# Editing a minibinder against a bacterial AdoMet activation domain

The surface covered by the binder combined target helices, bearing aromatic and aliphatic side chains, with loops that supplied basic residues and a phenylalanine near the C-terminus. The target was a bacterial AdoMet activation domain-containing protein, and the binder was an 87-residue minibinder. All structures and outcomes described here were computed, not measured.

Target sequence: MKIIKDLKLDLDKEEILRYQGYSRNKVKEPNQNILRITEEEINRGYSLFKPQGIYSLIRIKGSALEGRINLESGLIFRFAKSIIKQLKGASHLLVGVVTIGDLLEKKVSELFSQGEYPRALALDAVGTVAVEDFSRKVRKLARQEVIEQGFKTSRHFSPGYSGWEVSQQEIIFKSIPSDNIGVRLSKGFMMLPRKSLSWVIGVGKEIITFSGEDNNCNENCQSKCCSYRIFD

Starting binder sequence: MKVDRERLVEVVAEKAGVSKEVVREALLEGDPEENLRKLVEFVGAVDPEVKTLEDVLKLVEESPGPDSPVAAVLRLFLREMLERKRQ

The two are predicted to dock like this:
Amino acid sequence: MKIIKDLKLDLDKEEILRYQGYSRNKVKEPNQNILRITEEEINRGYSLFKPQGIYSLIRIKGSALEGRINLESGLIFRFAKSIIKQLKGASHLLVGVVTIGDLLEKKVSELFSQGEYPRALALDAVGTVAVEDFSRKVRKLARQEVIEQGFKTSRHFSPGYSGWEVSQQEIIFKSIPSDNIGVRLSKGFMMLPRKSLSWVIGVGKEIITFSGEDNNCNENCQSKCCSYRIFD
Amino acid sequence: MKVDRERLVEVVAEKAGVSKEVVREALLEGDPEENLRKLVEFVGAVDPEVKTLEDVLKLVEESPGPDSPVAAVLRLFLREMLERKRQ
């Protein structure tokens, strides 16, 4: 088990604009007021981030059967078929949870209550990009640690993505003490604070090595999915 | 209001990429007049040409879908309204 707190975040302004709906492939561009507000909220965001991450390397017990992976703890993950294929050969799972804390999302709600809607939207987007950057950096550190021990790693997978049932968040939260970083799971399998992410990574000497970018939110194919699942 | 509220729920749900149940809870439960007034105010703060609920409906109907500025605005609005109701 390791806890990570002190990583510099690199906030991509184009991604922040994309989360506000201004993608490069869009007909509509942000006006100068939106650009100015976005820059101001990026600067505010730096004072609001409380990044904390926790991860553990957990040994797998036995072979995978019918999309199931048994952990030595007695817990059982149930994966989608597409995910279990990419975990073939894993001897361990890296399991992690990260957050940027709740100060930013509290400020977003405050701005919304005050009628400062463009700022609330921009700051919310800043928070999303920040937690994704932090997650990627924590996963990079976790991967480097096991690669130095001679292991290979898969891409990361998260409940609620790639056909993996969101209820499997419960197994992640039983597997590691995420309350040590102030993250808890609601009845609807939502993380609190909301700007939090969870993941698993396959680890093994014979696992199929992932060679691409290990992007958050499953690349670009789910521009809407995180928003819907957060509501419940 | 001149706008059909069930039509609004359907269009917002489609264009924001969320369930009708989420939209109905956010807009029509509690005080629908106040919720819809806030929706107009919120959208109008991002798009100054929007002044009425009819303007919101037209803007949302014309939206290309969930990957648009309108959709991002709607999703944030719906989330904040629901969190306030679920305190």

In the starting model, binder helix 3 lay against target F112, Y117 and P118, while binder helix 5 ran from target Q20 across L121 and D124 to R194 and F231. Each mutant was compared with the parent, meaning the best design at that point. All edits were to the binder.

## Helices 3 and 5 around target F112 and Y117

The first mutant combined E41V, F42Y and E83W. Binder E41 and F42 had rested on target Y117, with F42 also meeting F112, and binder E83 had formed a salt bridge with target R194. Under these edits, predicted affinity fell sharply. No reliable bound structure emerged. Replacing a charge pair with a bulky indole may have hurt, but that effect could not be separated from the helix 3 edits.

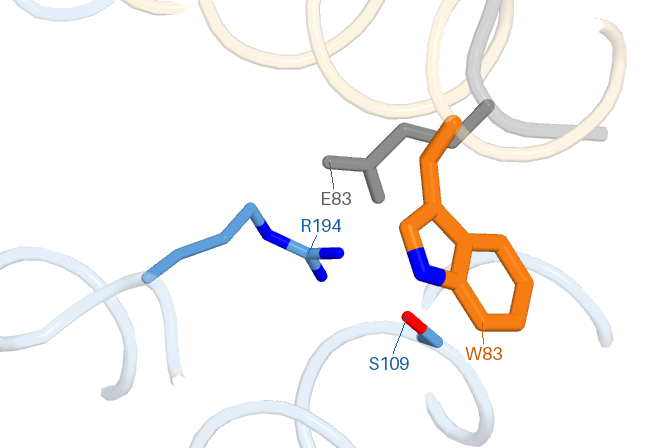
E83W beside target S109 and R194, with the old side chain in gray, the new one in orange and target residues in blue. Throughout, dashed lines are the polar contacts of just the one model drawn; the text follows the consensus of the predictions, so the two can differ.

E41M was next paired with L76Y. Binder E41 had touched target Y117, and binder L76 had sat against target A120, L121 and D124. For this pair, the prediction was much looser binding, and the binder could not be placed with confidence. Burying a tyrosine hydroxyl in a largely nonpolar site could have been costly, although the methionine may also have contributed.

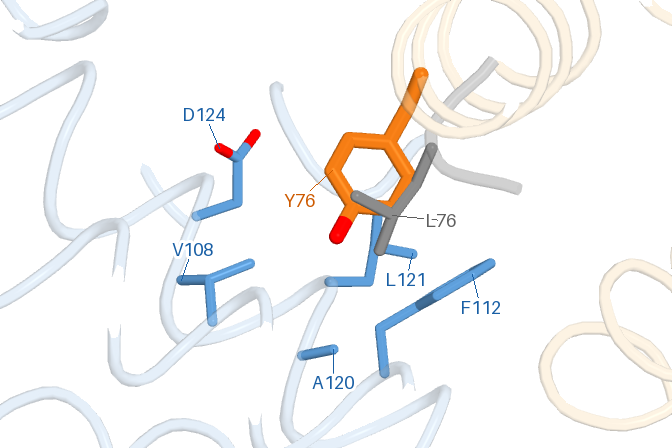
L76Y among target V108, F112, A120, L121 and D124.

F42H and L82Y replaced a ring lying on target F112 and Y117 and a leucine lying on target F231. The binder with both edits was predicted to be comparable to the parent. Each new ring kept the old partners, and binder P69 gained contact with target K28. Both positions apparently accepted a more polar aromatic side chain in this setting.

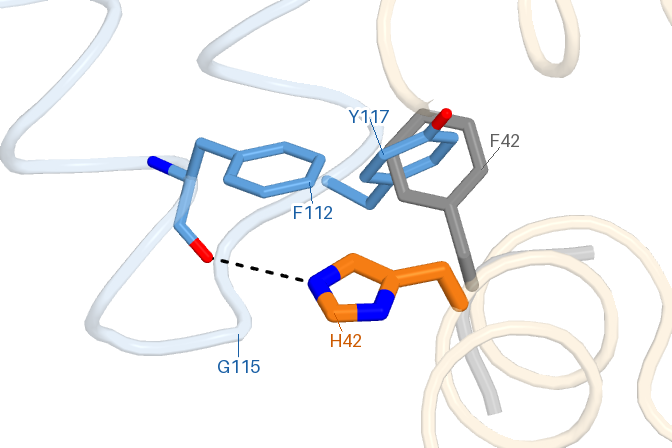
F42H with target F112, G115 and Y117.

L78F, E80A and M81F all fell in helix 5. Binder L78 had touched target F231, and binder E80 and M81 had touched target F112, with E80 also hydrogen bonding to target S109. Under these edits, modelled affinity dropped steeply. The binder shifted, both new phenylalanines only grazed the target, and binder R75 met target Y228. A80 stayed on target F112 but lost S109. A shortened side chain between two enlarged ones may have changed how the helix sat.

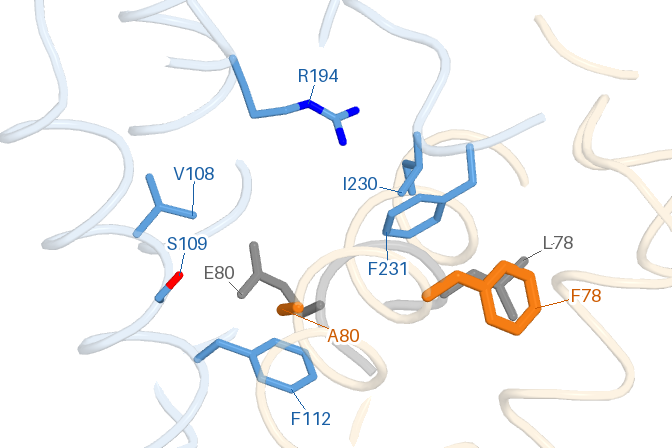
E80A and L78F with target S109, F112, I230 and F231.

F42H returned alongside D67G, which removed a loop side chain that had only brushed target G21 and S223. In this case, predicted binding matched the parent's. H42 lay on target F112 and Y117 as the phenylalanine had, and G67 remained at the edge of target G21, suggesting that the aspartate had contributed little.

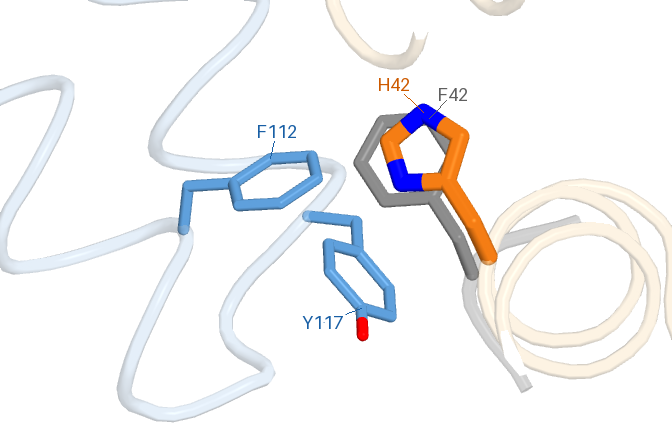
F42H beside target F112 and Y117.

E80K alone reversed the charge of a residue that had contacted target S109 and F112. The binder with E80K was computed to be on a par with the parent. Lysine kept both the hydrogen bond to target S109 and the packing against F112, so a negative charge appeared unnecessary here.

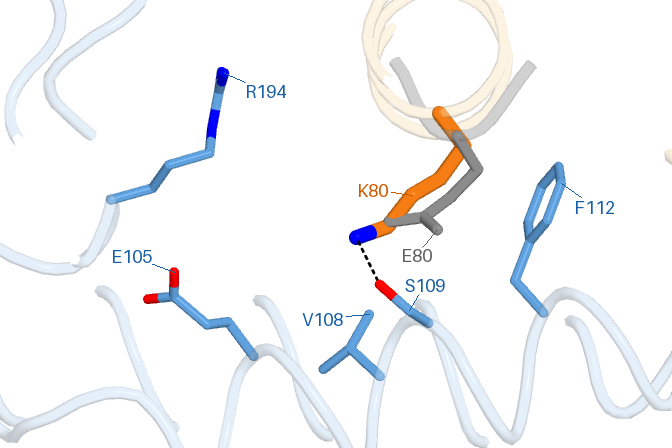
E80K with target E105, V108, S109, F112 and R194.

## The binder's loops and the flank near target R194 and F231

G17E, D67W and L78W were introduced together. Binder G17 had grazed target K224 and Y228, binder D67 had grazed target G21 and S223, and binder L78 had rested on target F231. Under these edits, predicted affinity held steady. W67 packed against target Y19 and Y228 and made a backbone hydrogen bond with K26. However, E17 and W78 found no lasting partner, and binder V18 and R79 lost target F231. The gains and losses may have cancelled.

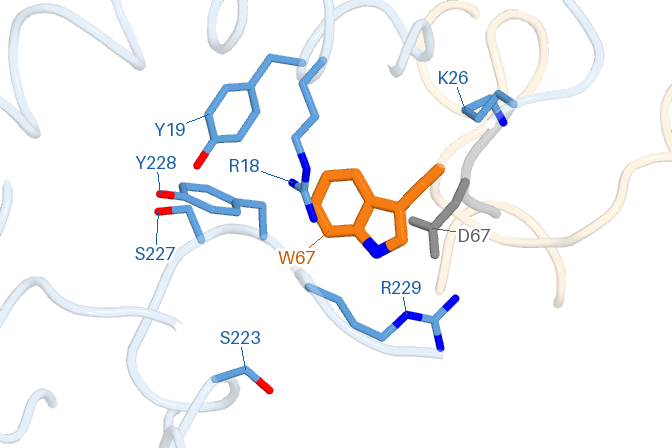
D67W with target Y19, K26, S223 and Y228.

P66E and R86S altered a proline that had skimmed target K224 and an arginine that had hydrogen bonded to the backbone of target F231. For this mutant, binding was expected to be about as tight as the parent's. E66 lightly touched target S227 and Y228, while S86 made no stable contact. The lost hydrogen bond was probably of little value, as is common at an exposed rim.

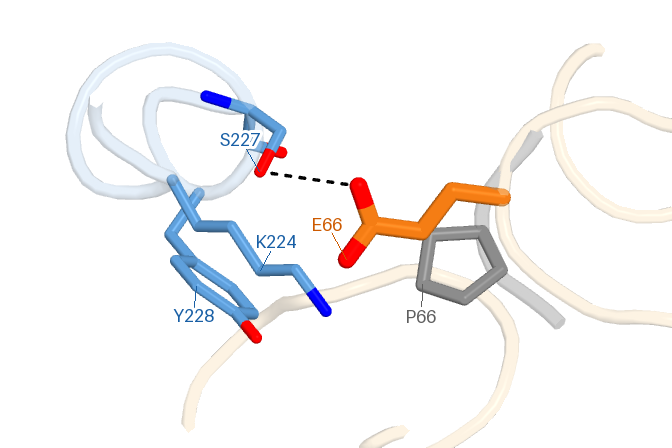
P66E near target K224, S227 and Y228.

E41L, L78M and M81L changed residues that had lain on target Y117, F231 and F112, respectively. The binder with these edits was a predicted match for the parent. M78 kept target F231, L41 and L81 made only glancing contacts, and binder R75 reached target I230. These positions seemed to tolerate medium-sized nonpolar side chains without benefiting from them.

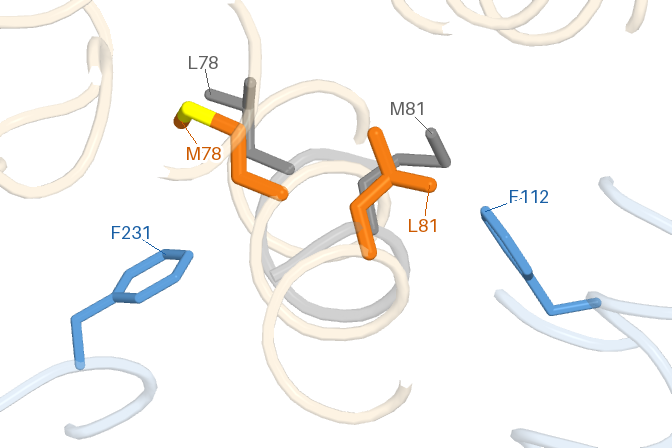
L78M and M81L with target F112 and F231.

Another mutant carried E41M, E80D and R84V. Binder E41 had met target Y117, binder E80 had engaged target S109 and F112, and binder R84 had just reached target F112. Under this combination, computed affinity went down substantially, and no dependable pose was found. Aspartate may have been too short for position 80, as alanine may have been. However, E41M had also appeared in an earlier mutant with a large predicted loss, so the cause remained open.

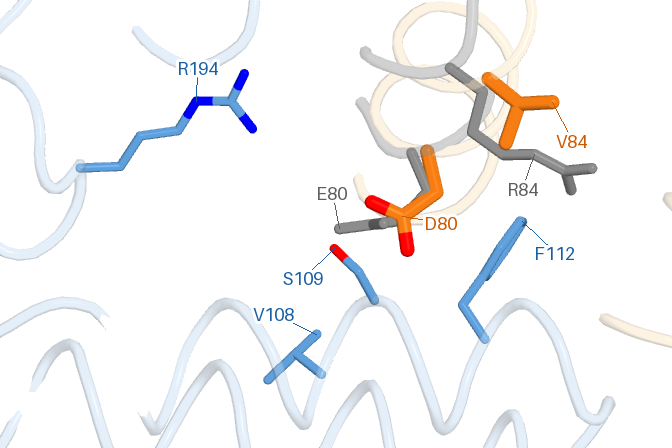
E80D and R84V with target V108, S109, F112 and R194.

R79W removed an arginine that had formed a salt bridge with target D124, packed against R194 and F231, and lain close to the like charges of R194 and K195. For this single edit, predicted binding was essentially unchanged. W79 settled on target M190 and R194 in a shifted pose, in which binder V22 lost target F231 and binder E83 lost its salt bridge. New packing and relief of charge repulsion may have offset those losses.

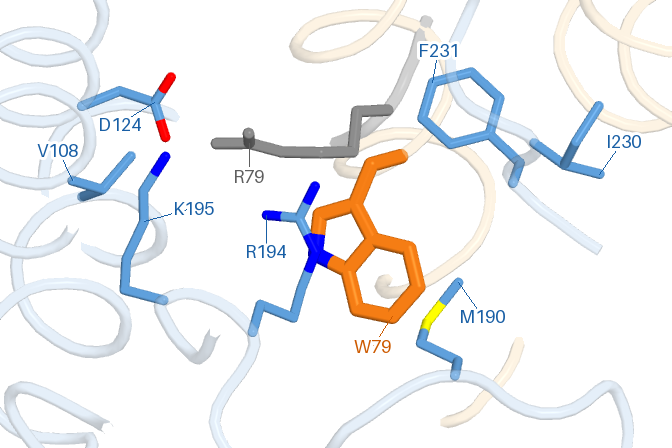
R79W with target D124, M190, R194, K195 and F231.

## The target surface from V108 to D124

A45W and L78Y enlarged an alanine lying on target Y117 and P118 and the leucine lying on target F231. The binder with this pair was predicted to be weaker than the parent. W45 gained no new partners, Y78 had no persistent contact, and binder R75 met target Y228. The close approach of helix 3 may have left little room for tryptophan, although neither edit was tested alone.

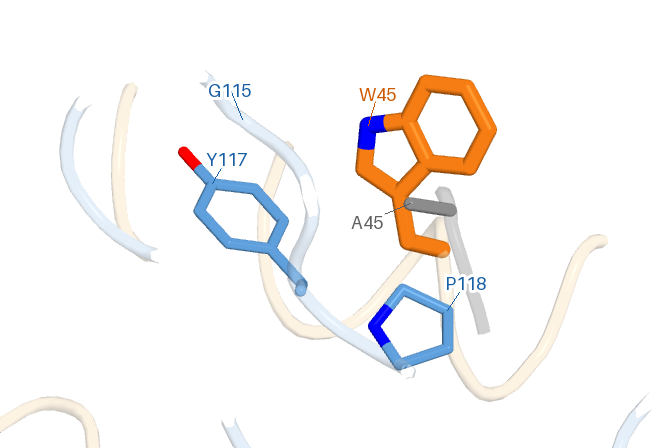
A45W beside target G115, Y117 and P118.

L76F alone replaced the leucine seated against target A120, L121 and D124. Under L76F, predicted affinity went up, and this mutant became the parent. F76 kept those partners and also reached target V108 and F112, although binder L78 lost target F231 and binder E80 no longer packed against target S109. The larger nonpolar ring probably filled the site more completely. The contrast with the L76Y mutant suggested a penalty for the hydroxyl, with the caveat that E41M had accompanied it.

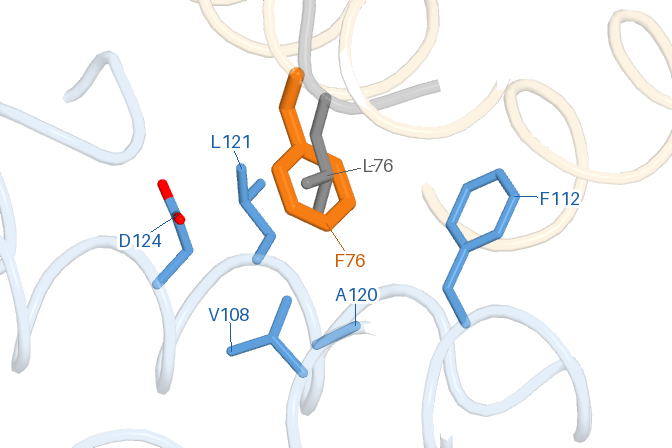
L76F among target V108, F112, A120, L121 and D124.

S19V, E41V and R79Y were then made in the F76 parent. Binder S19 had had no regular partner, binder E41 had touched target Y117, and binder R79 had paired with target D124. For these edits, the prediction was looser binding. The pose moved, with V41 still on target Y117, V19 grazing target I230 and Y79 grazing target R194. Unlike tryptophan, tyrosine may have given up the salt bridge without enough packing in return, though the other edits could have shared the cost.

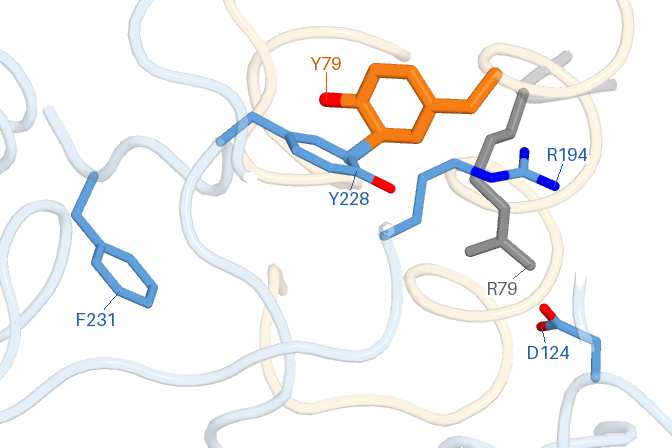
R79Y with target D124, R194, Y228 and F231.

V46I and V70I each added a carbon to a valine that had no consistent target contact in this parent. The binder with both isoleucines was predicted to be stronger, and both were carried forward. I46 just reached target L121, and I70 still lacked a steady partner. These contacts did not explain the gain, which may have come from packing or helix stability within the binder.

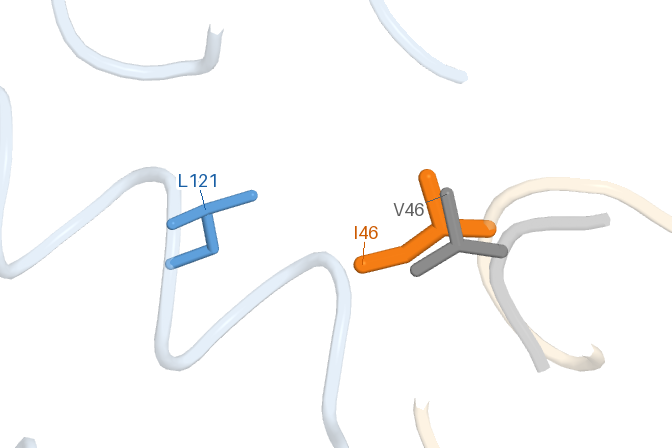
V46I beside target L121.

## The edge along target S109, S113 and Y117

R79I and E80I removed neighbouring charges. Binder R79 had paired with target D124 and touched F231, while binder E80 had hydrogen bonded to target S109 and touched F112. Under these edits, expected affinity stayed level, and the parent was retained. I79 lay against target R194 and I230, and I80 kept target F112. Binder K38 also reached target F112, and binder R84 hydrogen bonded to target S113. These additions plausibly compensated for the missing polar bonds.

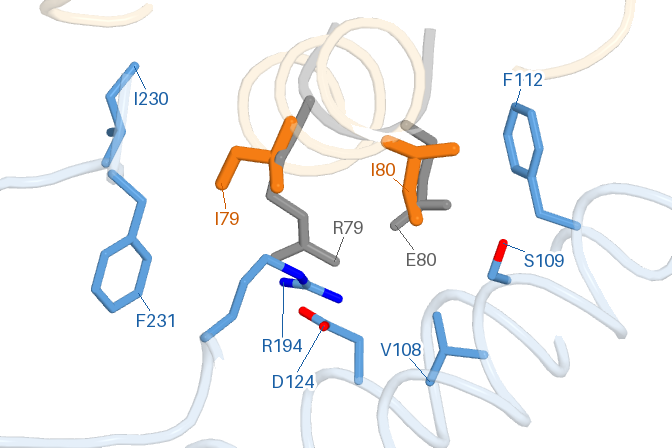
R79I and E80I with target S109, F112, D124, R194 and I230.

R37K, L78F and R84Y came together. Binder R37 and L78 had made no sustained contact in this parent, whereas binder R84 had rested on target F112 and S113. For this set, the prediction was tighter binding, and all three edits were kept. Y84 lay on target S113, F78 brushed target F231, and K37 had no steady partner. Binder I46 gained a backbone hydrogen bond with target Y22, and binder E80 again packed against target S109. Meanwhile, binder E41 lost target Y117, and binder F42 and F76 lost target F112. The gain may have reflected this redistribution of contacts and could not be assigned to one edit.

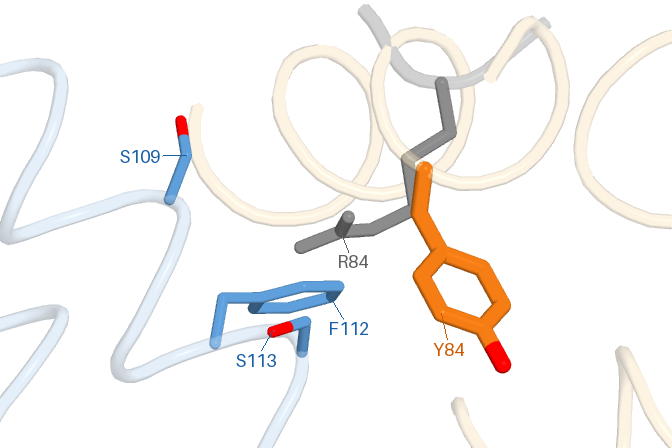
R84Y with target S109, F112 and S113.

F42H was then made alone, in a parent whose F42 packed only against target Y117. The binder with F42H was predicted to be far weaker, and the edit was dropped. H42 still met target Y117, binder F76 regained target F112, and binder E80 lost its packing against target S109. These modest changes did not account for so large a loss. Because histidine had been tolerated twice before, the accumulated edits may have made the interface more dependent on a nonpolar ring here.

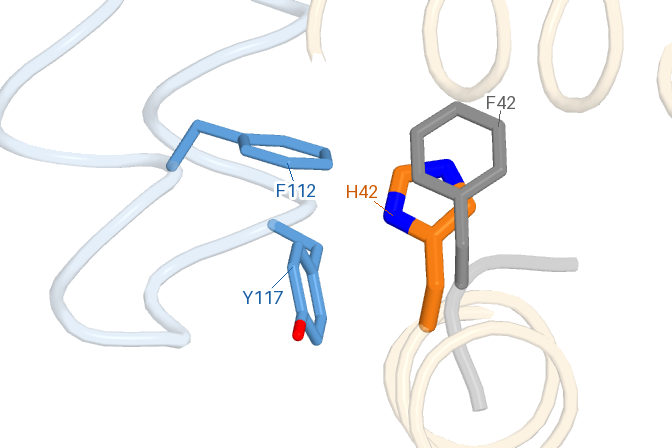
F42H next to target F112 and Y117.

## The interface as a whole

The best design carried R37K, V46I, V70I, L76F, L78F and R84Y. It was predicted to bind far better than the starting binder, and its interface was modelled with confidence.

Final binder sequence: MKVDRERLVEVVAEKAGVSKEVVREALLEGDPEENLKKLVEFVGAIDPEVKTLEDVLKLVEESPGPDSPIAAVLRFFFREMLEYKRQ

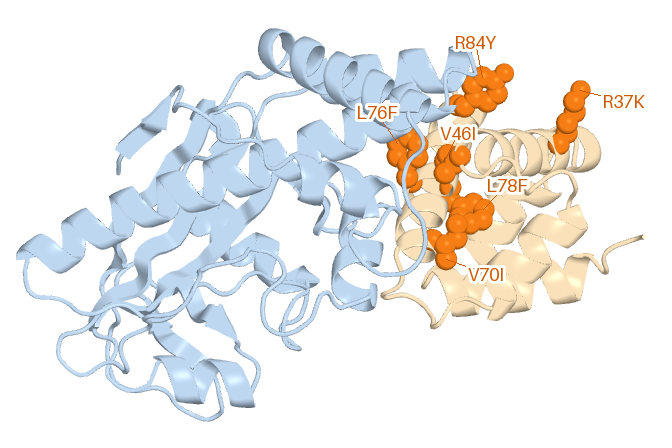
The whole final complex, with the target in pale blue, the binder in pale orange and side chains that differ from the start as orange spheres.

The predictions most clearly favored phenylalanine at binder position 76, against target V108, A120, L121 and D124, the only gain traced to a single edit. Nonpolar packing carried much of the remaining interface: binder F77 on target F112, binder F42 and A45 on target Y117, binder I46 and V73 on target L121, and binder V18, V22 and L82 on target F231. Binder I46 and I70 were favored as a pair, and K37, F78 and Y84 as a group.

The favored design also paired binder D47, R79 and E83 with the opposite charges of target K28, D124 and R194. Position 79 could do without its charge when the replacement packed well. Position 80, facing target S109 and F112, accepted glutamate, lysine or isoleucine.

The predictions argued against histidine at binder position 42 once the retained edits were in place. More tentatively, because each came with other edits, they disfavored alanine or aspartate at 80, tyrosine at 42, 76 or 79, tryptophan at 45 or 83, and valine or methionine at 41.